The starting design is a nanobody that sits against helices and nearby loops of its target, ribosomal subunit interface protein.

Target sequence: MVFMNIEIRTDKNIHNSERLITYVRAELTQEFQRHSERITHFSVHFSDENGDKGGDKDIHCMIEARPSGLKPVAVHHKAGNIDASIHGAIEKLKRSLEHTFEKKEHPRGGQPEFIDDEV

Starting nanobody: QVQLQESGGGLVQAGGSLRLSCAASERTRIFGSMGWYRQAPGKEREFVATILLVGLTDYADSVKGRFTISRDNAKNTVYLQMNSLKPEDTAVYYCAARLETRPRTVLYWGQGTQVTVSS

Here is the predicted structure of the unmutated complex.
Amino acid sequence: MVFMNIEIRTDKNIHNSERLITYVRAELTQEFQRHSERITHFSVHFSDENGDKGGDKDIHCMIEARPSGLKPVAVHHKAGNIDASIHGAIEKLKRSLEHTFEKKEHPRGGQPEFIDDEV
Amino acid sequence: QVQLQESGGGLVQAGGSLRLSCAASERTRIFGSMGWYRQAPGKEREFVATILLVGLTDYADSVKGRFTISRDNAKNTVYLQMNSLKPEDTAVYYCAARLETRPRTVLYWGQGTQVTVSS
Repeated sequence: MVFMNIEIRTDKNIHNSERLITYVRAELTQEFQRHSERITHFSVHFSDENGDKGGDKDIHCMIEARPSGLKPVAVHHKAGNIDASIHGAIEKLKRSLEHTFEKKEHPRGGQPEFIDDEV
Repeated sequence: QVQLQESGGGLVQAGGSLRLSCAASERTRIFGSMGWYRQAPGKEREFVATILLVGLTDYADSVKGRFTISRDNAKNTVYLQMNSLKPEDTAVYYCAARLETRPRTVLYWGQGTQVTVSS
């Protein structure tokens, strides 16, 4: 059985709590569990780009996924709160992984593909 | 069909308190996150607070220490206790929620309830 490693990091302006870590692990597991044999590692980073200056929060969530045998996929999303930032990033990651897995589903294996010319 | 209904808005003097409630019309669905946004005249809708199923809360800086979000999962209801209200808190307050099941990225909105804080 392949275990998904999920690393969560925050900058100094975001409280990195056990509840935040638990939530992020749960969200990624729920959304990507059907890919658990194809993706073994996620890295998540949160930052508050307006943190020390006050004003509205601008939470930046970055997620990198490492599918087995394929290039890593990374996405970014900014929102006014942690919940919106992680869910926006997850949606982008799902779309990006769908494209990555679609390419894998159509490999150029042992037989070359032929393109017919019109006569 | 998911519908959210806010209640508890009204007119209050500065320094006063109000408690907003928001209930989902459908009680068989579980929400992963619930929260509050607000929109003052001539301004864009802004984040106020969220509460996740795991109990993690997040607040806009402008309301930290004055507002408290809570939820009753059995009733699919979220609450916003607003204390030490200021005239700048005057806005239409909107309830927002995400399903715990798919689609998890869709945010459902209530119709809004007016909060007016007089000086």

Every structure and every effect on binding described here is computed, not measured. Residues are numbered sequentially along each chain, not by an antibody scheme.

The nanobody's Ser33 and Arg98 both engage target Asp83. In CDR2, Leu52 and Leu56 rest against target Tyr23 and Leu20 respectively, while Asp58 pairs with target Lys57. In CDR3, Arg104 forms salt bridges with target Glu27 and Glu31.

## Variant 1

What does Asp58→Tyr do in CDR2?

Prediction: The variant ranks far lower, with no reliable pose. Aspartate pairs with target Lys57 and hydrogen-bonds to the backbone of target Ile82, roles that a bulky, neutral ring probably cannot fill.

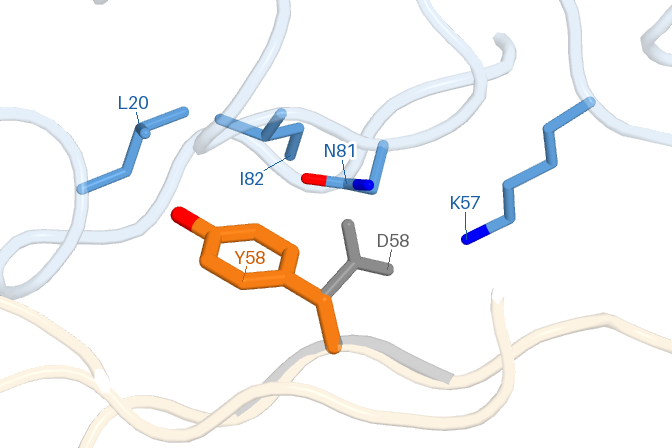
Asp58→Tyr on the earlier pose, with the old side chain gray, the new one orange, and target Leu20, Lys57, Asn81 and Ile82 blue. These views use one predicted model apiece and draw its polar contacts as dashes; the discussion ignores those that don't recur across predictions.

## Variant 2

What follows from reversing a CDR3 charge with Glu100→Arg?

Prediction: Binding is predicted to improve, and the mutation is kept. Neither side chain has a steady target contact, though the nanobody's Arg98 gains hydrogen bonds to target Tyr23 and His87. A more positive loop may suit the acidic surface nearby.

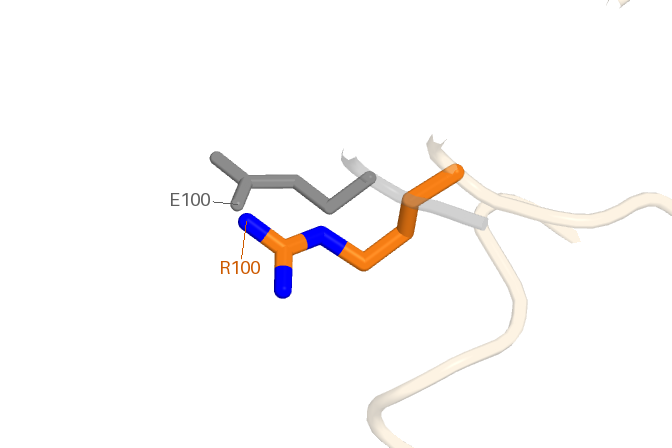
Glu100→Arg, with no target residue close enough to draw.

## Variant 3

How does Arg98→Ser/Arg102→Ser fare in CDR3?

Prediction: It ranks far below the best design so far and cannot be placed with confidence. Arg102 only sits near like charges, whereas Arg98 bonds with target Asp83, Tyr23 and His87. Losing Arg98 seems the likelier cause, but the mutations are not tested apart.

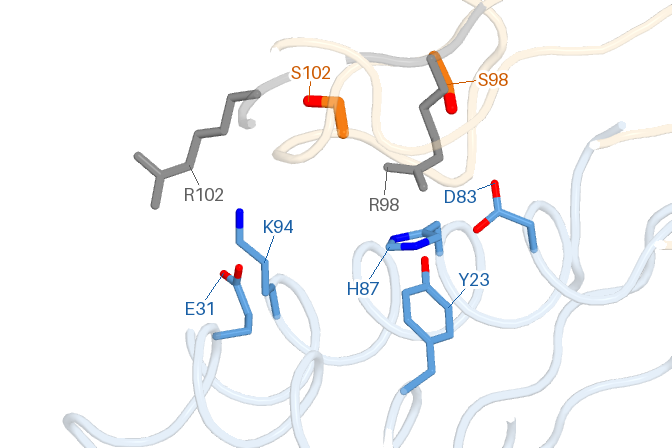
Arg98→Ser/Arg102→Ser on the earlier pose, with target Tyr23, Asp83, His87 and Lys94.

## Variant 4

What happens with Gly32→Ile in CDR1?

Prediction: The mutation is predicted to improve binding greatly and is carried forward. Glycine has no steady contact, and isoleucine only grazes target Tyr23, Glu27 and His87. The pose shifts, however: Arg100 now pairs with target Glu27, and Val54 meets target Arg19. The benefit may come from this reseating or from a stiffer loop.

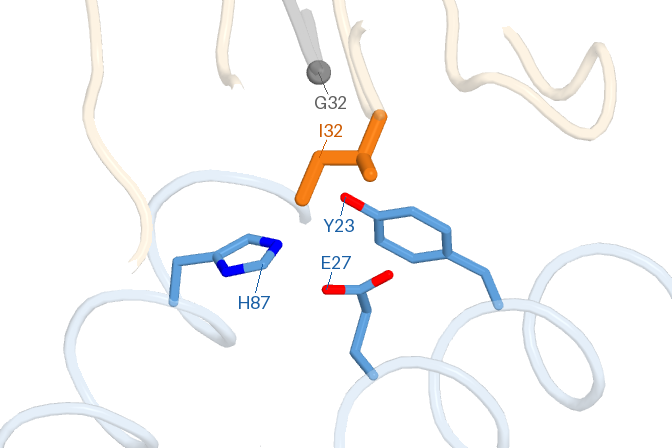
Gly32→Ile beside target Tyr23, Glu27 and His87.

## Variant 5

How does Thr105→Gln in CDR3 compare?

Prediction: It ranks much lower. In the best design so far, threonine hydrogen-bonds to target Glu31; the longer glutamine lies against target Glu91 instead. Yet neighbouring Arg104 gains salt bridges, so the contacts do not explain so large a drop.

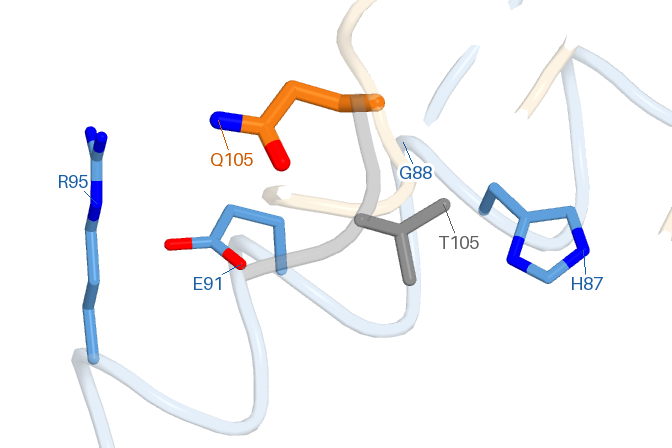
Thr105→Gln in the new pose, with target His87, Glu91 and Arg95.

## Variant 6

What does Leu52→Tyr change in CDR2?

Prediction: It is predicted to impair binding severely. Leucine fits against target Tyr23 and Asp83, while tyrosine meets target Thr22, Tyr23 and Ala26 in a shifted pose. Val54 and Thr105 lose their target contacts, suggesting that the larger ring displaces the nanobody.

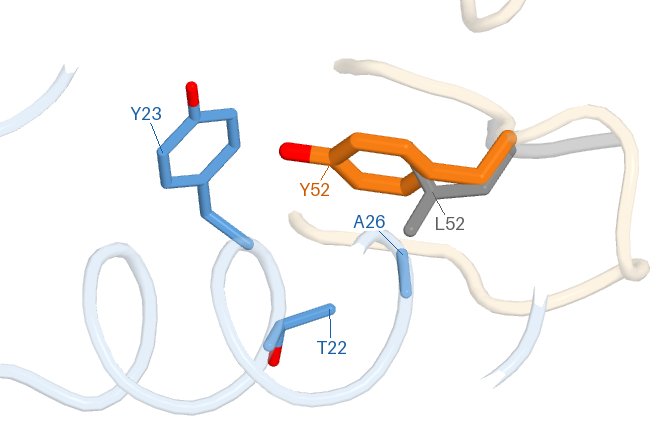
Leu52→Tyr in the new pose, with target Thr22, Tyr23 and Ala26.

## Variant 7

What about Ser33→Trp/Arg98→Ser, spanning CDR1 and CDR3?

Prediction: The pair ranks far lower. Serine's hydrogen bond and arginine's salt bridge to target Asp83 both vanish, and neither replacement finds a steady partner. The nanobody sits differently, plausibly because its hold on that aspartate is gone.

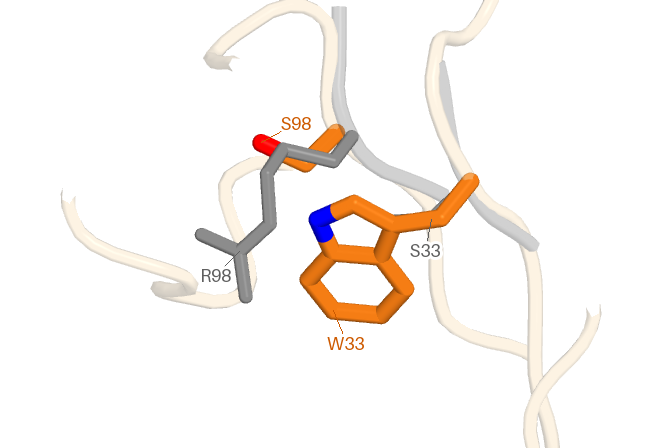
Ser33→Trp/Arg98→Ser in the new pose, with no target residue near enough to show.

## Variant 8

Where does the aromatic pair Leu56→Phe/Arg98→Tyr rank?

Prediction: Far below the best design so far. Phenylalanine keeps leucine's contact with target Leu20, and tyrosine lies against target Asp83, Ala84 and His87 but cannot form a salt bridge. Added packing seems a poor substitute for charge, although either mutation could contribute.

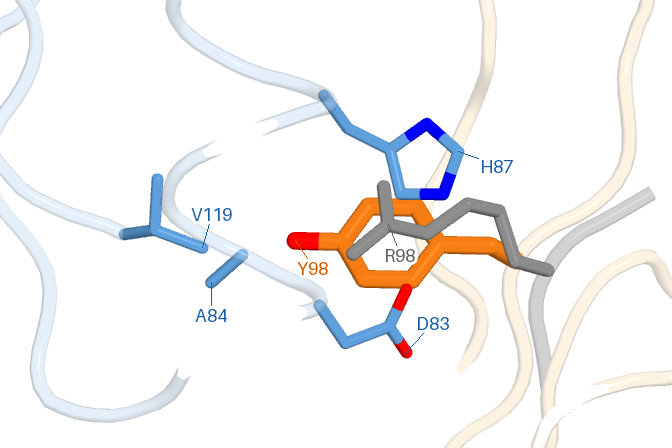
Arg98→Tyr with target Asp83, Ala84 and His87.

## Variant 9

What does Arg98→Pro do by itself?

Prediction: It is predicted to impair binding sharply, and no dependable pose emerges. Proline cannot reproduce arginine's salt bridge to target Asp83 and probably loses the contact with target His87. It may also distort the CDR3 backbone.

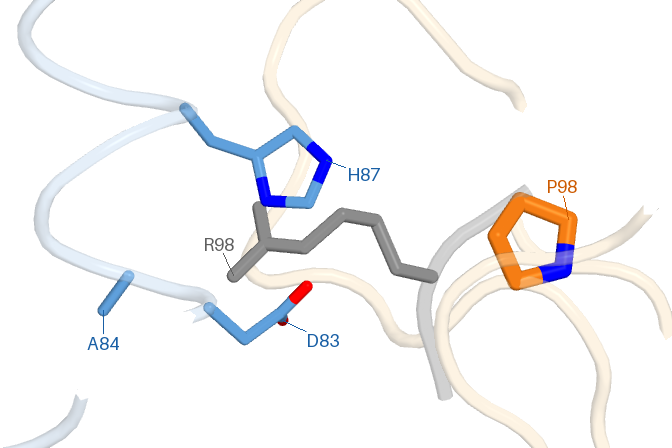
Arg98→Pro beside target Asp83, Ala84 and His87.

## Variant 10

How does the design respond to Arg98→Lys/Arg100→Leu?

Prediction: It ranks much lower. Lysine still pairs with target Asp83 but no longer touches target His87, and leucine gives up Arg100's contacts with target Glu27 and Gln30. The pose shifts and Ser33 loses its hydrogen bond. New salt bridges from the nanobody's Arg102 apparently do not compensate.

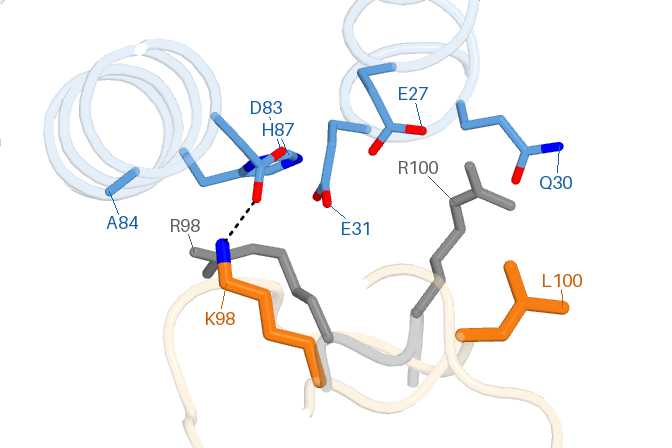
Arg98→Lys/Arg100→Leu with target Glu27, Gln30, Asp83 and His87.

## Variant 11

What comes of Leu52→Glu/Thr105→Pro?

Prediction: Together they are predicted to impair binding greatly, leaving the pose uncertain. Glutamate would bring negative charge to where leucine touches target Asp83, and proline lacks the hydroxyl that bonds to target Glu31. Either could be responsible.

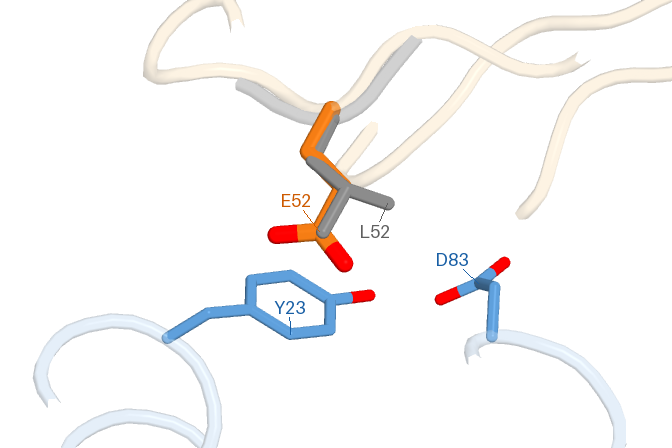
Leu52→Glu on the earlier pose, with target Tyr23 and Asp83.

## Variant 12

What is the effect of Ser33→Arg/Thr105→Glu?

Prediction: The variant ranks far lower and has no trustworthy pose. Arginine may be too long for serine's place beside target Asp83, despite its complementary charge. Glutamate may repel target Glu31, threonine's hydrogen-bond partner.

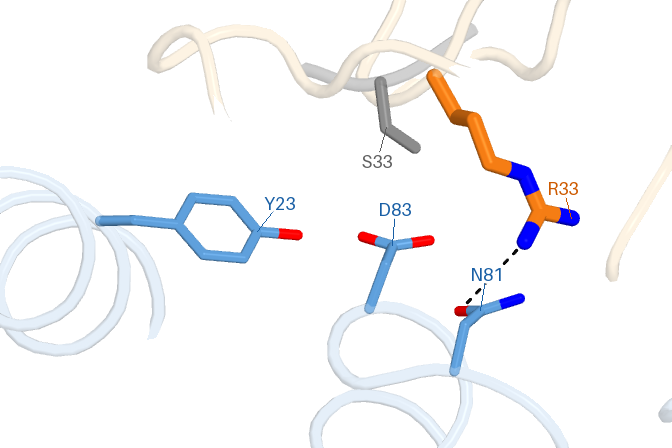
Ser33→Arg with target Tyr23, Asn81 and Asp83.

## Variant 13

How does Thr105→Lys perform?

Prediction: It ranks lower than the best design so far. Lysine trades the hydrogen bond to target Glu31 for salt bridges with target Glu27 and Glu31 and a hydrogen bond to target Gln30. These contacts look favorable and leave the result unexplained.

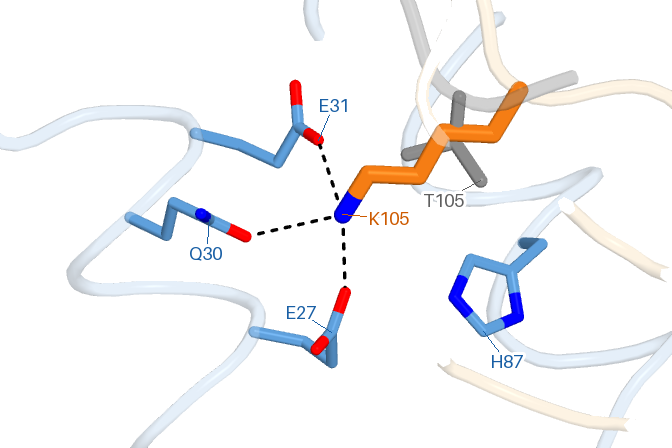
Thr105→Lys with target Glu27, Gln30, Glu31 and His87.

## Variant 14

What happens with Ser33→Tyr alone?

Prediction: The mutation is predicted to impair binding heavily, and no clear pose remains. Both side chains carry a hydroxyl, but tyrosine's sits at the end of a large ring. The hydrogen bond to target Asp83 probably needs serine's short reach.

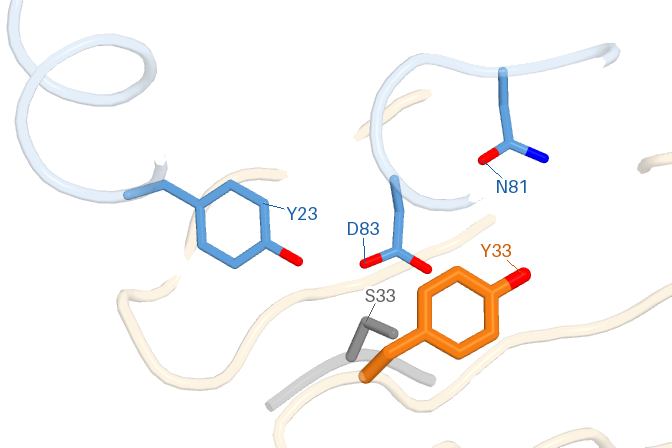
Ser33→Tyr beside target Tyr23, Asn81 and Asp83.

## Variant 15

Where does Leu56→Ser/Asp58→Val leave the design?

Prediction: It ranks much lower, with its placement unresolved. Serine offers target Leu20 less nonpolar surface than leucine does, and valine cannot make aspartate's bonds to target Lys57 and Ile82. Both losses may matter.

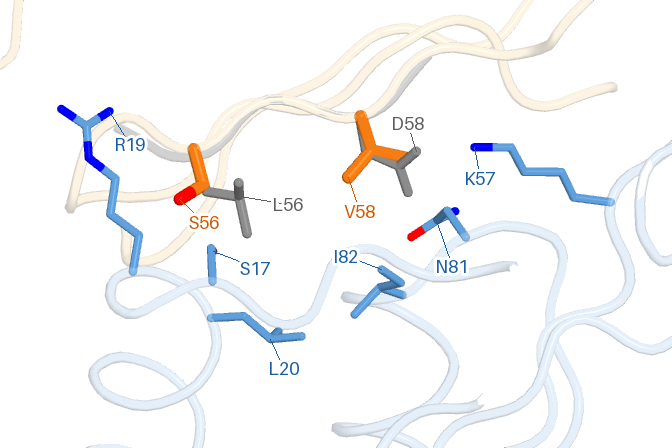
Leu56→Ser/Asp58→Val on the earlier pose, with target Leu20, Lys57 and Ile82.

## Variant 16

What does Ile32→Arg/Arg98→Leu bring?

Prediction: The combination is predicted to impair binding severely and yields no convincing pose. Leucine cannot keep the salt bridge to target Asp83. Arginine may also crowd the spot where isoleucine brushes target Tyr23, Glu27 and His87.

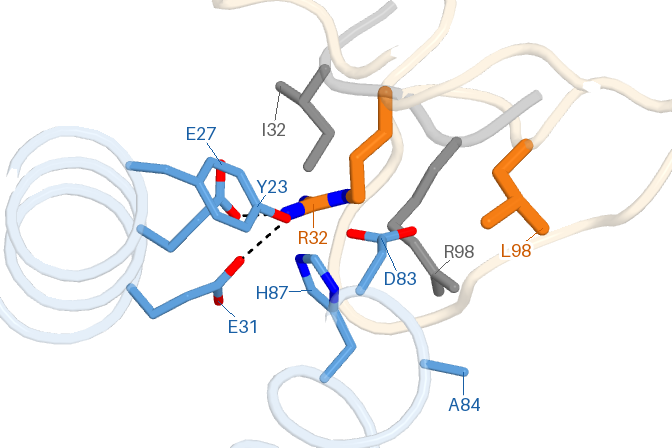
Ile32→Arg/Arg98→Leu with target Tyr23, Glu27, Asp83 and His87.

## Variant 17

How does Leu53→Asn/Val54→Phe fare in CDR2?

Prediction: It ranks higher, and both mutations are kept. Leucine has no steady contact, whereas asparagine touches target Tyr23. Phenylalanine exchanges valine's contact with target Arg19 for target Thr22, Tyr23 and Ala26. Elsewhere on the nanobody, Thr50 gains a hydrogen bond to target Asp83, while Tyr37 and Thr105 lose their hydrogen bonds. Broader coverage of the helix may explain the gain, though neither mutation can be credited alone.

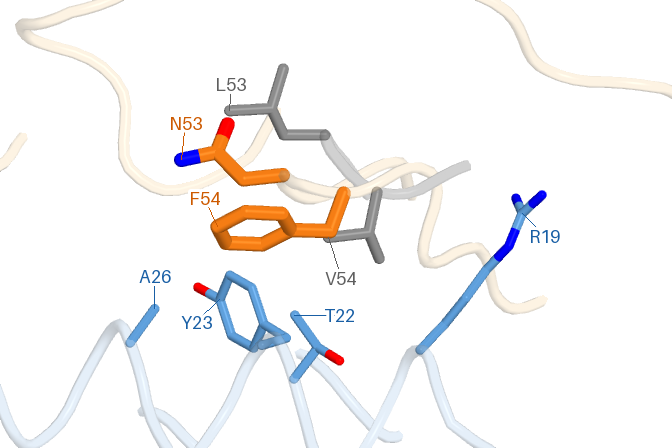
Leu53→Asn/Val54→Phe with target Arg19, Thr22, Tyr23 and Ala26.

## The resulting design

The best design overall carries Gly32→Ile/Leu53→Asn/Val54→Phe/Glu100→Arg. It ranks far higher than the start, and its interface is predicted with confidence.

Final nanobody: QVQLQESGGGLVQAGGSLRLSCAASERTRIFISMGWYRQAPGKEREFVATILNFGLTDYADSVKGRFTISRDNAKNTVYLQMNSLKPEDTAVYYCAARLRTRPRTVLYWGQGTQVTVSS

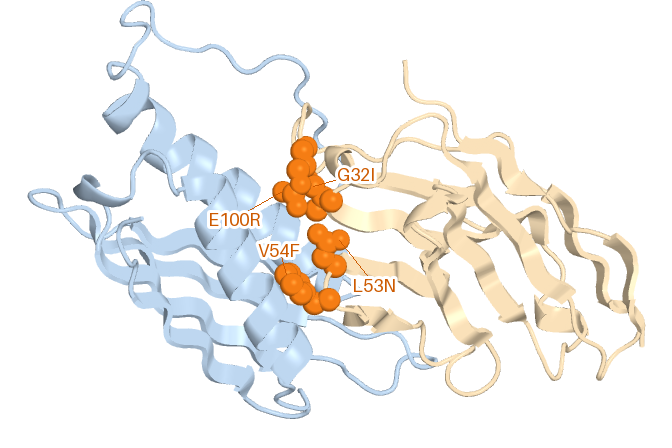
The final complex, with the target pale blue, the nanobody pale orange and the changed side chains as orange spheres.

## What does this target want from a binder?

The predictions favor a small hydrogen-bonding serine at binder position 33 and an arginine at 98, both directed at target Asp83, with the arginine also lying against target His87. Every variant that replaces either ranks far lower.

Along the target helix bearing Leu20 and Tyr23, they favor leucines at binder positions 52 and 56, together with the Asn53 and Phe54 pair. Isoleucine is much preferred to glycine at 32. Aspartate suits 58, where its hydrogen bond to the backbone of target Ile82 persists in the final design. Arginines at 100 and 104 complement the target's acidic Glu27 and Glu31, although position 104 is never varied.

The predictions argue against bulky side chains at binder position 33, tyrosine at 52 or 58, and replacing Thr105, even with a lysine that adds salt bridges. Extra contacts alone do not ensure better predicted binding.